User: What surface of the target, the tail terminator, does this minibinder cover?

Target: MSTPAEEGYNTRLITGVGQLLDDEGIGVFATTGTYAADAWAVFIGLTPDQPDRAITLMTYPVEDTDLTSMITGLQVRFRGQRDPREVENTSDAVYNLLHMREHYRLNDVPVNLSWRQSGAWMGQDQNQRIERVENFYLRTERESPHLKL

Starting binder: NRRRRRRLRRIIRQIIRAIREVRRLIKGKDDGDDDISFSESDMWAIPPPVDDISGFVRAILLEAYRADNKRDLERLLRFLKRMLREVKRRLRQ

The predicted pose of the binder on its target:
Amino acid sequence: MSTPAEEGYNTRLITGVGQLLDDEGIGVFATTGTYAADAWAVFIGLTPDQPDRAITLMTYPVEDTDLTSMITGLQVRFRGQRDPREVENTSDAVYNLLHMREHYRLNDVPVNLSWRQSGAWMGQDQNQRIERVENFYLRTERESPHLKL
Amino acid sequence: NRRRRRRLRRIIRQIIRAIREVRRLIKGKDDGDDDISFSESDMWAIPPPVDDISGFVRAILLEAYRADNKRDLERLLRFLKRMLREVKRRLRQ
Repeated sequence: MSTPAEEGYNTRLITGVGQLLDDEGIGVFATTGTYAADAWAVFIGLTPDQPDRAITLMTYPVEDTDLTSMITGLQVRFRGQRDPREVENTSDAVYNLLHMREHYRLNDVPVNLSWRQSGAWMGQDQNQRIERVENFYLRTERESPHLKL
Repeated sequence: NRRRRRRLRRIIRQIIRAIREVRRLIKGKDDGDDDISFSESDMWAIPPPVDDISGFVRAILLEAYRADNKRDLERLLRFLKRMLREVKRRLRQ
């Protein structure tokens, strides 16, 4: 079993989001195995071609100063089938989970506040799979040797 | 709004460098000349605040270093080119 010291801040944060979505029943954040036919698979980075229903996560820096308090951006990308309502309902579930949520932890990273910065419909792919993207800001506390409180 | 324009120009240079790097990575993956990809939509959104774009380009480049295959690198390259066009458009406003 790997130790916490082998995972850095960004990995702990993004896998923490994936696990939270799984814990809440919004998606399946599996390391192995198969997905139920109607499940929303959670991925980090790029979205695979299958399954059709996917939630893909990417973090990016937003506020990175000399303080332990920082903002990390989280883009959540949704791909569903042809019915936009399933994509909208799933994105609303993520919104309800994260928007204005205070004082929680993502894989031991403290999140003081998270909120949606923006969202947009991205159209559909060549297989008519509907796509939506939402950006969240996560105000976190990050411990590092040279950061100040 | 000269500060905004200077920032956009720096971001443009950053995107151009990222495009060059992704092209280099594509050449290193010489497994896919017969791996013809069909057109796929780019589902990523460019973050609206100008201040977020630089960090987002860095995140895209990290994904390029992680990518397992030429198809994924070509998706990232197409997105970077779209980002470049959009940021240039904002600069002209």

Advisor: It covers a face of the target's strands, including Met58, Tyr60, Gln75 and Arg77, and a loop carrying Gly45, Leu46 and Thr47. All structures and outcomes here are unverified model predictions, not measurements. Mutated residues are the binder's; the partners they touch are the target's.

User: Loop residue Met43 grazes Met122 and Glu131, Ile46 has no steady partner, and Asp72 rests on the target's Leu46. What happens to predicted binding with Met43Lys, Ile46Leu and Asp72Gln?

Advisor: It gets much weaker. No reliable pose emerges, so contacts cannot identify a culprit.

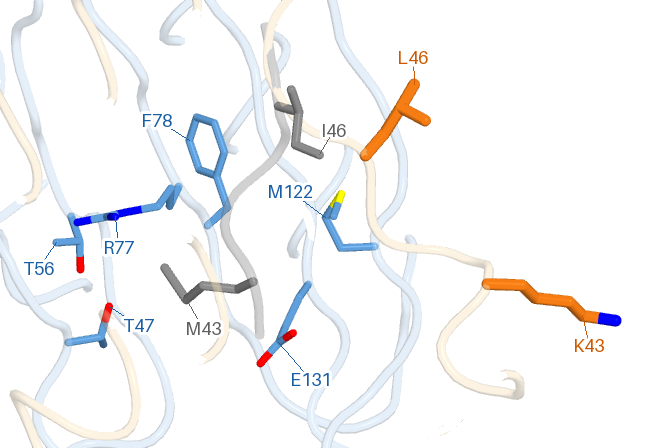
Met43Lys and Ile46Leu near the target's Arg77, Met122 and Glu131, with old side chains gray, new ones orange and target residues blue. In every panel, a dashed line is a polar contact in that particular model; a bond that most other predictions lack is treated as absent in the text.

User: Ser39 brushes Gln126, and Ala59, in the second helix, lies against Met58 and Tyr60. Do Ser39Asp and Ala59Ser favour binding or disfavour it?

Advisor: They strongly disfavour it in the model, leaving the placement uncertain. Serine's hydroxyl may suit that greasy patch poorly.

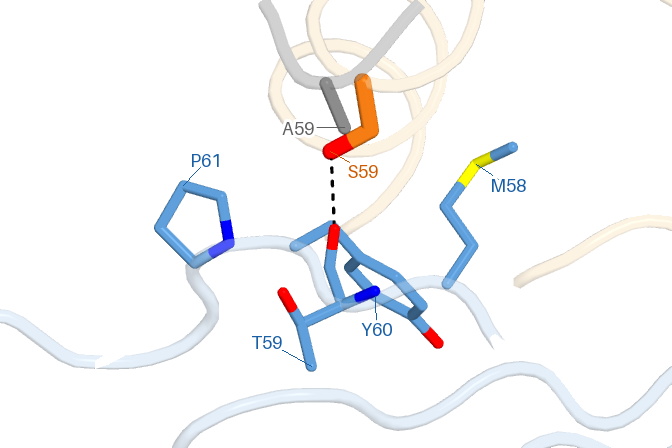
Ala59Ser beside the target's Met58 and Tyr60.

User: Met43 only skims the target, and Glu63, in the second helix, touches Gly45. Do Met43Lys and Glu63Met tighten or loosen the modelled complex?

Advisor: They tighten it, and this becomes the working design. Lys43 lies against Met122 and hydrogen-bonds to the backbones of Met122 and Gln124, while Met63 reaches Met58 as well as Gly45. Both plausibly help, one anchoring the loop and the other replacing a charge beside a nonpolar surface.

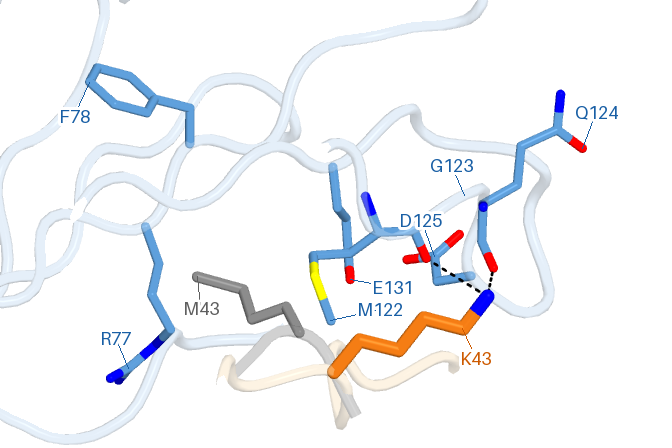
Met43Lys near the target's Met122, Gln124 and Glu131.

User: Phe38 grazes Gln126, as does Ser39, which also brushes Asp49 and Asp125. Good or bad for binding: Phe38Leu with Ser39Asp?

Advisor: Very bad, the model predicts, with no dependable pose. Nearby target acids might repel the aspartate, but that is conjecture.

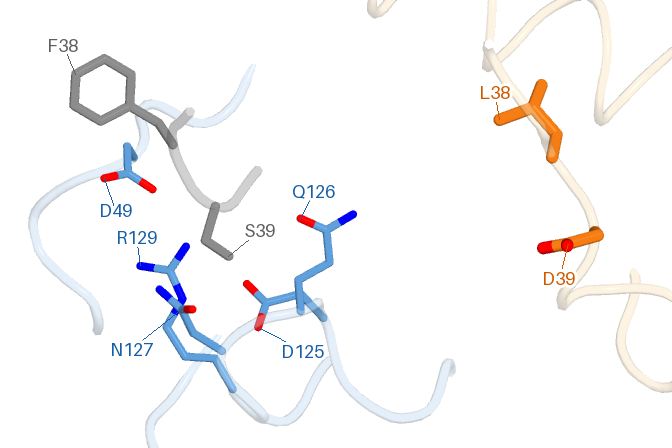
Phe38Leu and Ser39Asp near the target's Asp49, Asp125 and Gln126.

User: Glu40 skims Asp49 and Asp125. Ala45 touches Met122 and Val133 and makes a backbone hydrogen bond to Gln75. Does the variant with Glu40Thr and Ala45Thr bind more tightly than the working design?

Advisor: No; predicted binding is far weaker, and the pose is unresolved. A polar, branched threonine may fit badly against Val133.

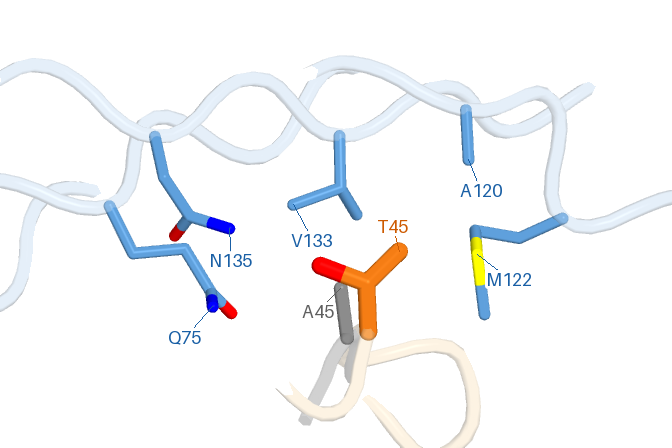
Ala45Thr beside the target's Gln75, Met122 and Val133.

User: Phe56, in the second helix, nestles against Met58, Tyr60 and Gln75. Arg75, in the third, touches Leu46 and hydrogen-bonds to Thr47's backbone. Do Phe56Leu and Arg75Met undermine the working design?

Advisor: Yes, severely, by prediction. No credible pose remains. Losing the broad ring or the hydrogen bond could be responsible.

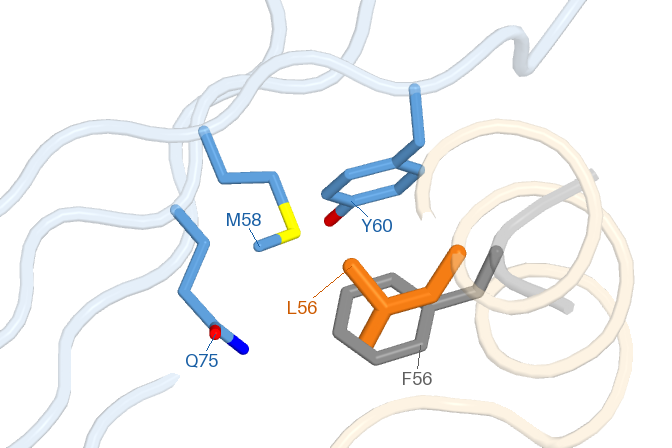
Phe56Leu beside the target's Met58, Tyr60 and Gln75.

User: Asp52 contacts Tyr60 and Val62 and hydrogen-bonds to Tyr137, while Leu76 grazes Leu46. What happens with Asp52Ile and Leu76Arg?

Advisor: Predicted binding falls sharply, with no settled pose. Isoleucine cannot keep that hydrogen bond, and arginine brings charge toward a leucine; either might hurt.

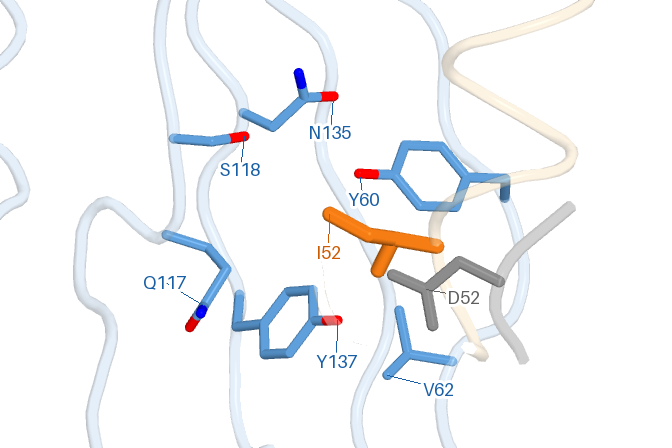
Asp52Ile beside the target's Tyr60, Val62 and Tyr137.

User: The binder's Pro47 sits on Tyr60, and Arg75 holds Leu46 and Thr47. Do Pro47Arg and Arg75Leu favour binding?

Advisor: They are expected to disfavour it heavily. The pose is uncertain, but removing proline may cost both loop rigidity and ring packing.

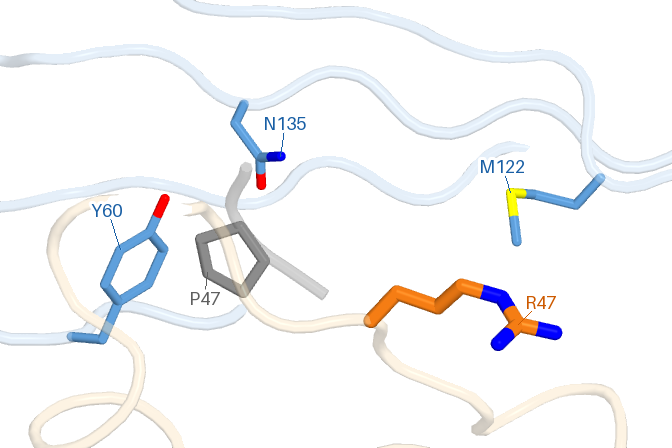
Pro47Arg near the target's Tyr60 and Asn135.

User: Tyr65, Phe79 and Arg82, all helical, have no lasting target contacts. Do Tyr65Glu, Phe79Trp and Arg82Phe tighten or loosen the modelled complex?

Advisor: They loosen it greatly, and the binder shifts. Trp79 reaches Arg77, while the other two still touch nothing steadily, so these contacts don't explain the loss.

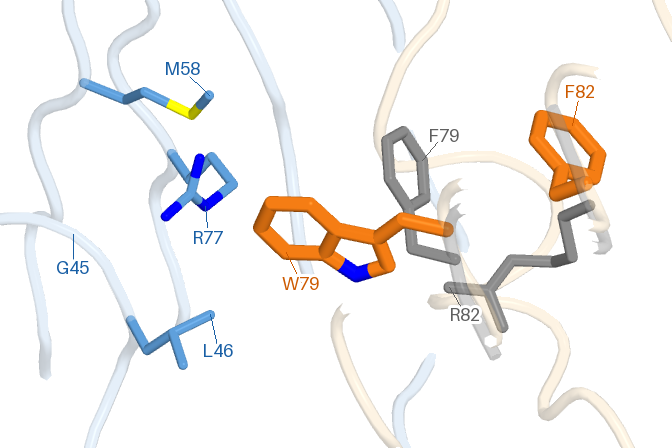
Phe79Trp and Arg82Phe, with the target's Leu46, Met58 and Arg77.

User: Trp44 lies against Leu46 and Arg77, Pro47 against Tyr60, and Arg75 against the target's loop. Good or bad: Trp44Gln, Pro47Thr and Arg75Leu?

Advisor: Very bad for predicted binding, with no trustworthy pose. Three packing residues change together, so blame cannot be assigned.

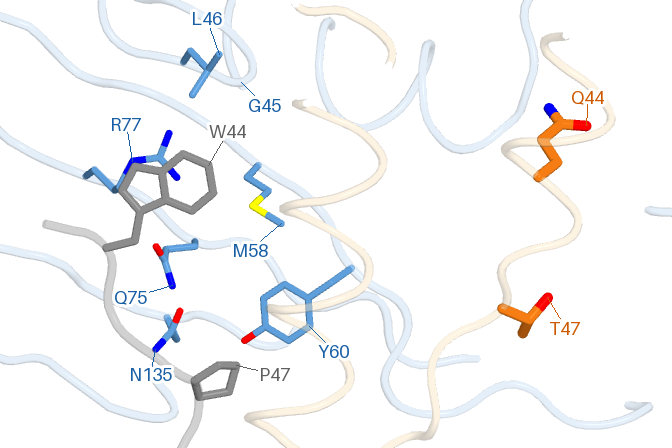
Trp44Gln and Pro47Thr near the target's Leu46, Tyr60 and Arg77.

User: Take Phe56, on Met58 and Tyr60, and Arg75, bonded to Thr47. Is binding tighter with Phe56Asp and Arg75Tyr?

Advisor: No; it is predicted to be much weaker, without a convincing pose. A small charged group is probably a poor substitute for a ring on this nonpolar patch.

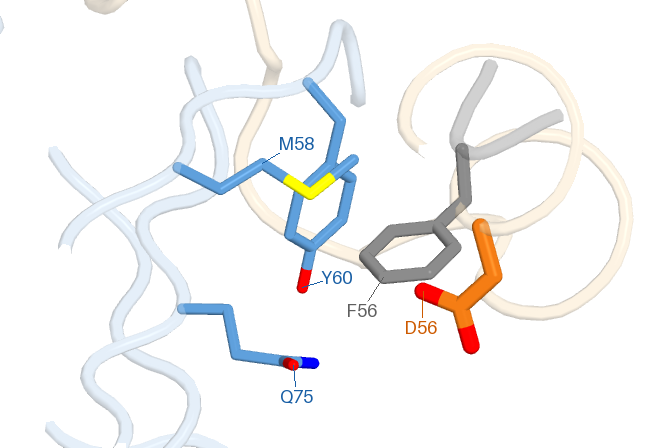
Phe56Asp beside the target's Met58, Tyr60 and Gln75.

User: Ser39 brushes Asp49 and Asp125, Trp44 covers Leu46 and Arg77, and Arg75 bonds to Thr47. Do Ser39Asp, Trp44Pro and Arg75Val undermine the working design?

Advisor: No, the variant keeps pace in the model, though it isn't carried forward. Pro44 makes only glancing contacts, and Val75 keeps Leu46 but loses the hydrogen bond. Asp39 forms salt bridges with the target's Arg79 and Arg129, despite nearby acids, and pairs backbones with Thr47. The binder's Ser37 and Phe38 also engage the target. These gains probably offset the losses, so neither Asp39 nor losing Arg75 is always harmful.

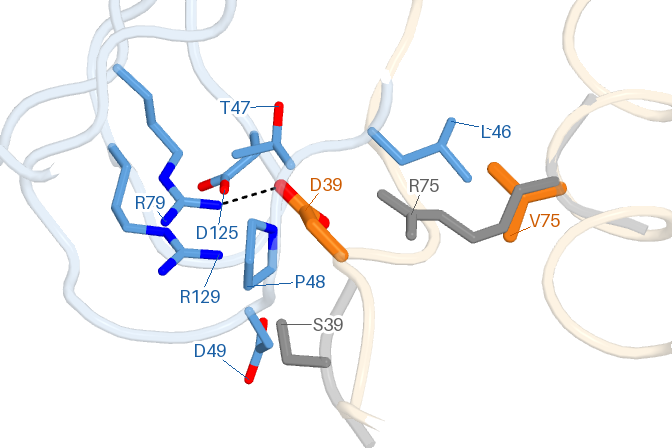
Ser39Asp and Arg75Val near the target's Leu46, Thr47, Arg79 and Arg129.

User: Ala45 touches Met122 and Val133, and Ile60 rests on Met58. What happens with Ala45Leu and Ile60Val?

Advisor: Predicted binding improves, making this the working design. Leu45 keeps the backbone bond to Gln75 and spreads over Ser118, Gly119, Ala120 and Val133, while Val60 hardly reaches Met58. Leucine probably fills the room left by small target side chains, though it isn't tested alone.

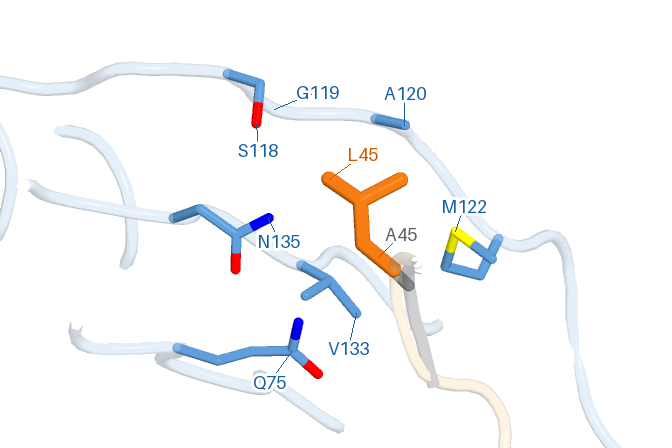
Ala45Leu beside the target's Gly119, Ala120 and Val133.

User: Asp42 grazes Leu46, and Phe56 sits on Met58, Tyr60 and Gln75. Do Asp42Ser and Phe56Tyr favour binding?

Advisor: They markedly disfavour it in the model. The binder moves, Ser42 has no steady partner, and Tyr56 merely brushes Gln75. The added hydroxyl may not fit the ring's former seat.

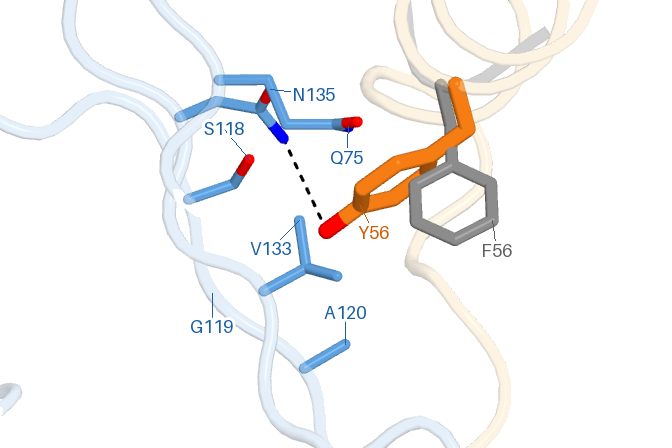
Phe56Tyr near the target's Gln75, Val133 and Asn135.

User: Met63 touches Gly45, Leu46 and Met58, the last shared with Phe56. Do Phe56Met and Met63Phe tighten or loosen the modelled complex?

Advisor: They loosen it considerably. Met56 keeps Met58 and Tyr60 but loses Gln75, and Phe63 trades Leu46 for Ile44. The patch seems sensitive to shape as well as greasiness.

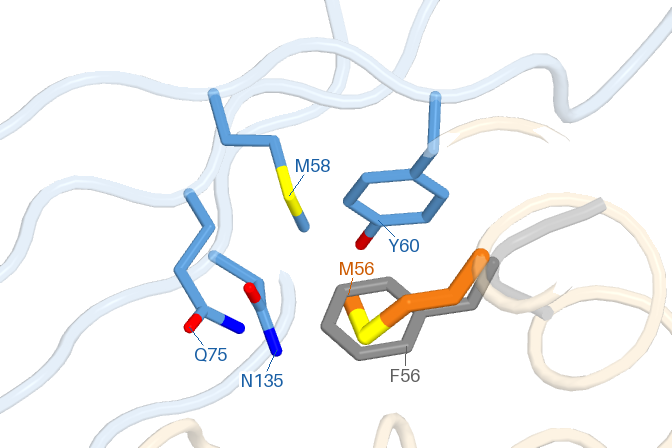
Phe56Met beside the target's Met58, Tyr60 and Gln75.

User: Phe38 skims Asp49, while Ser41 touches Thr47 and hydrogen-bonds to the target's Arg79. Good or bad: Phe38Thr with Ser41Val?

Advisor: Bad, the model predicts. Thr38 only grazes Gln126, and Val41 only Glu131. Valine cannot make the hydrogen bond and may suit these polar surroundings poorly.

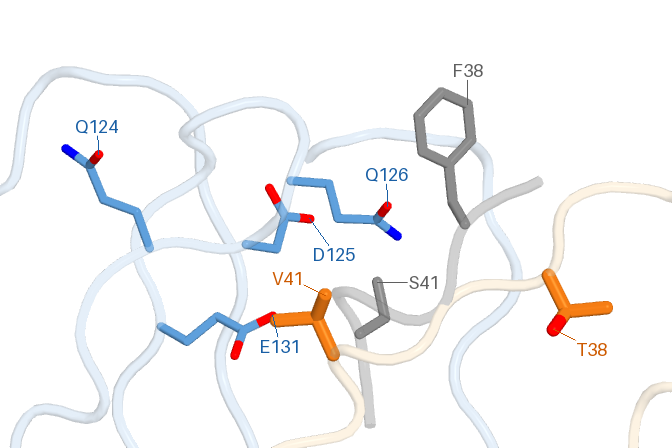
Phe38Thr and Ser41Val near the target's Gln126 and Glu131.

User: Ser41 bonds to Arg79, Trp44 covers Leu46, Met58 and Arg77, and Phe79 has no steady partner. Is binding tighter with Ser41Asn, Trp44Pro and Phe79Trp?

Advisor: Yes, it is predicted to be tighter, and this becomes the working design. Asn41 and Pro44 touch the target only lightly, but Trp79 settles on Leu46 and Arg77, and the binder's Asp42 gains hydrogen bonds to Thr47. Trp79 may inherit the space Trp44 vacates, which could explain why it fared poorly with Trp44 still present.

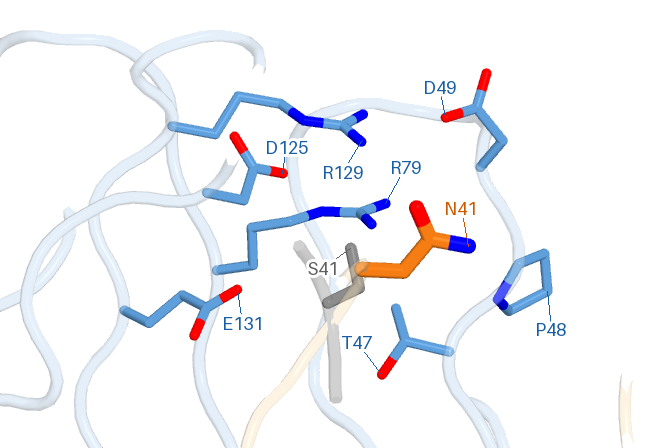
Ser41Asn near the target's Thr47, Arg79 and Asp125.

User: Asp42 bonds to Thr47 and forms a salt bridge with Arg77, while Leu45 covers Gly119, Ala120 and Val133. Do Asp42Glu and Leu45Gln undermine the working design?

Advisor: Yes, badly, according to the model. The binder shifts, neither new residue holds a contact, and its Lys43 loses Met122. Glutamate may be too long for aspartate's bonds, or glutamine too polar for leucine's seat.

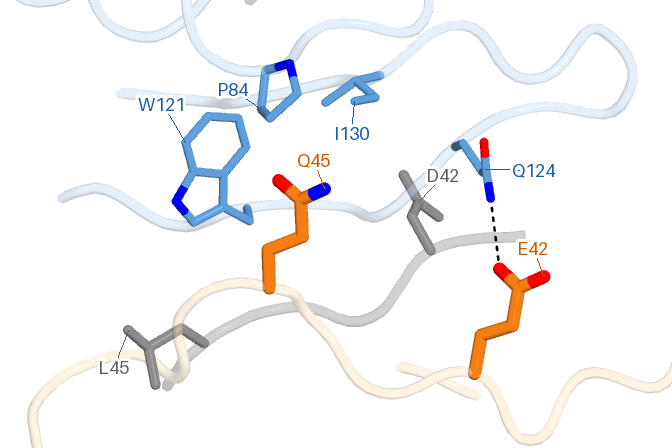
Asp42Glu and Leu45Gln, with the target's Trp121, Gln124 and Ile130.

User: Which design is best overall?

Advisor: The one carrying Ser41Asn, Met43Lys, Trp44Pro, Ala45Leu, Ile60Val, Glu63Met and Phe79Trp. Its interface is confidently modelled, and its predicted binding is far better than the starting binder's.

Final binder: NRRRRRRLRRIIRQIIRAIREVRRLIKGKDDGDDDISFSENDKPLIPPPVDDISGFVRAVLLMAYRADNKRDLERLLRWLKRMLREVKRRLRQ

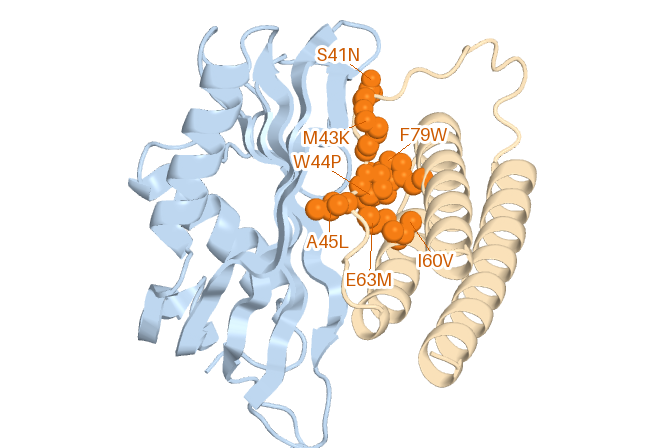
The final complex, target pale blue and binder pale orange, with side chains that differ from the start as orange spheres.

User: What does this target want from a binder?

Advisor: In the binder's loop, the predictions favour a short acid at 42 for Thr47 and Arg77, lysine at 43 for Met122's backbone and Glu131, leucine at 45 over Ala120 and Val133, and proline at 47 on Tyr60. In its helices, they favour Asp52 bonding to Tyr137, Phe56 and a small Ala59 on the Met58 and Tyr60 patch, flexible Met63 by Gly45, and Trp79 on Leu46 and Arg77, accompanied by Pro44.

Since mutations always come in groups, individual blame is tentative. Still, the predictions argue against replacing the binder's Phe56 or Pro47, removing hydrogen-bonding groups at 41 or 52, and putting polar side chains at 45 or 59.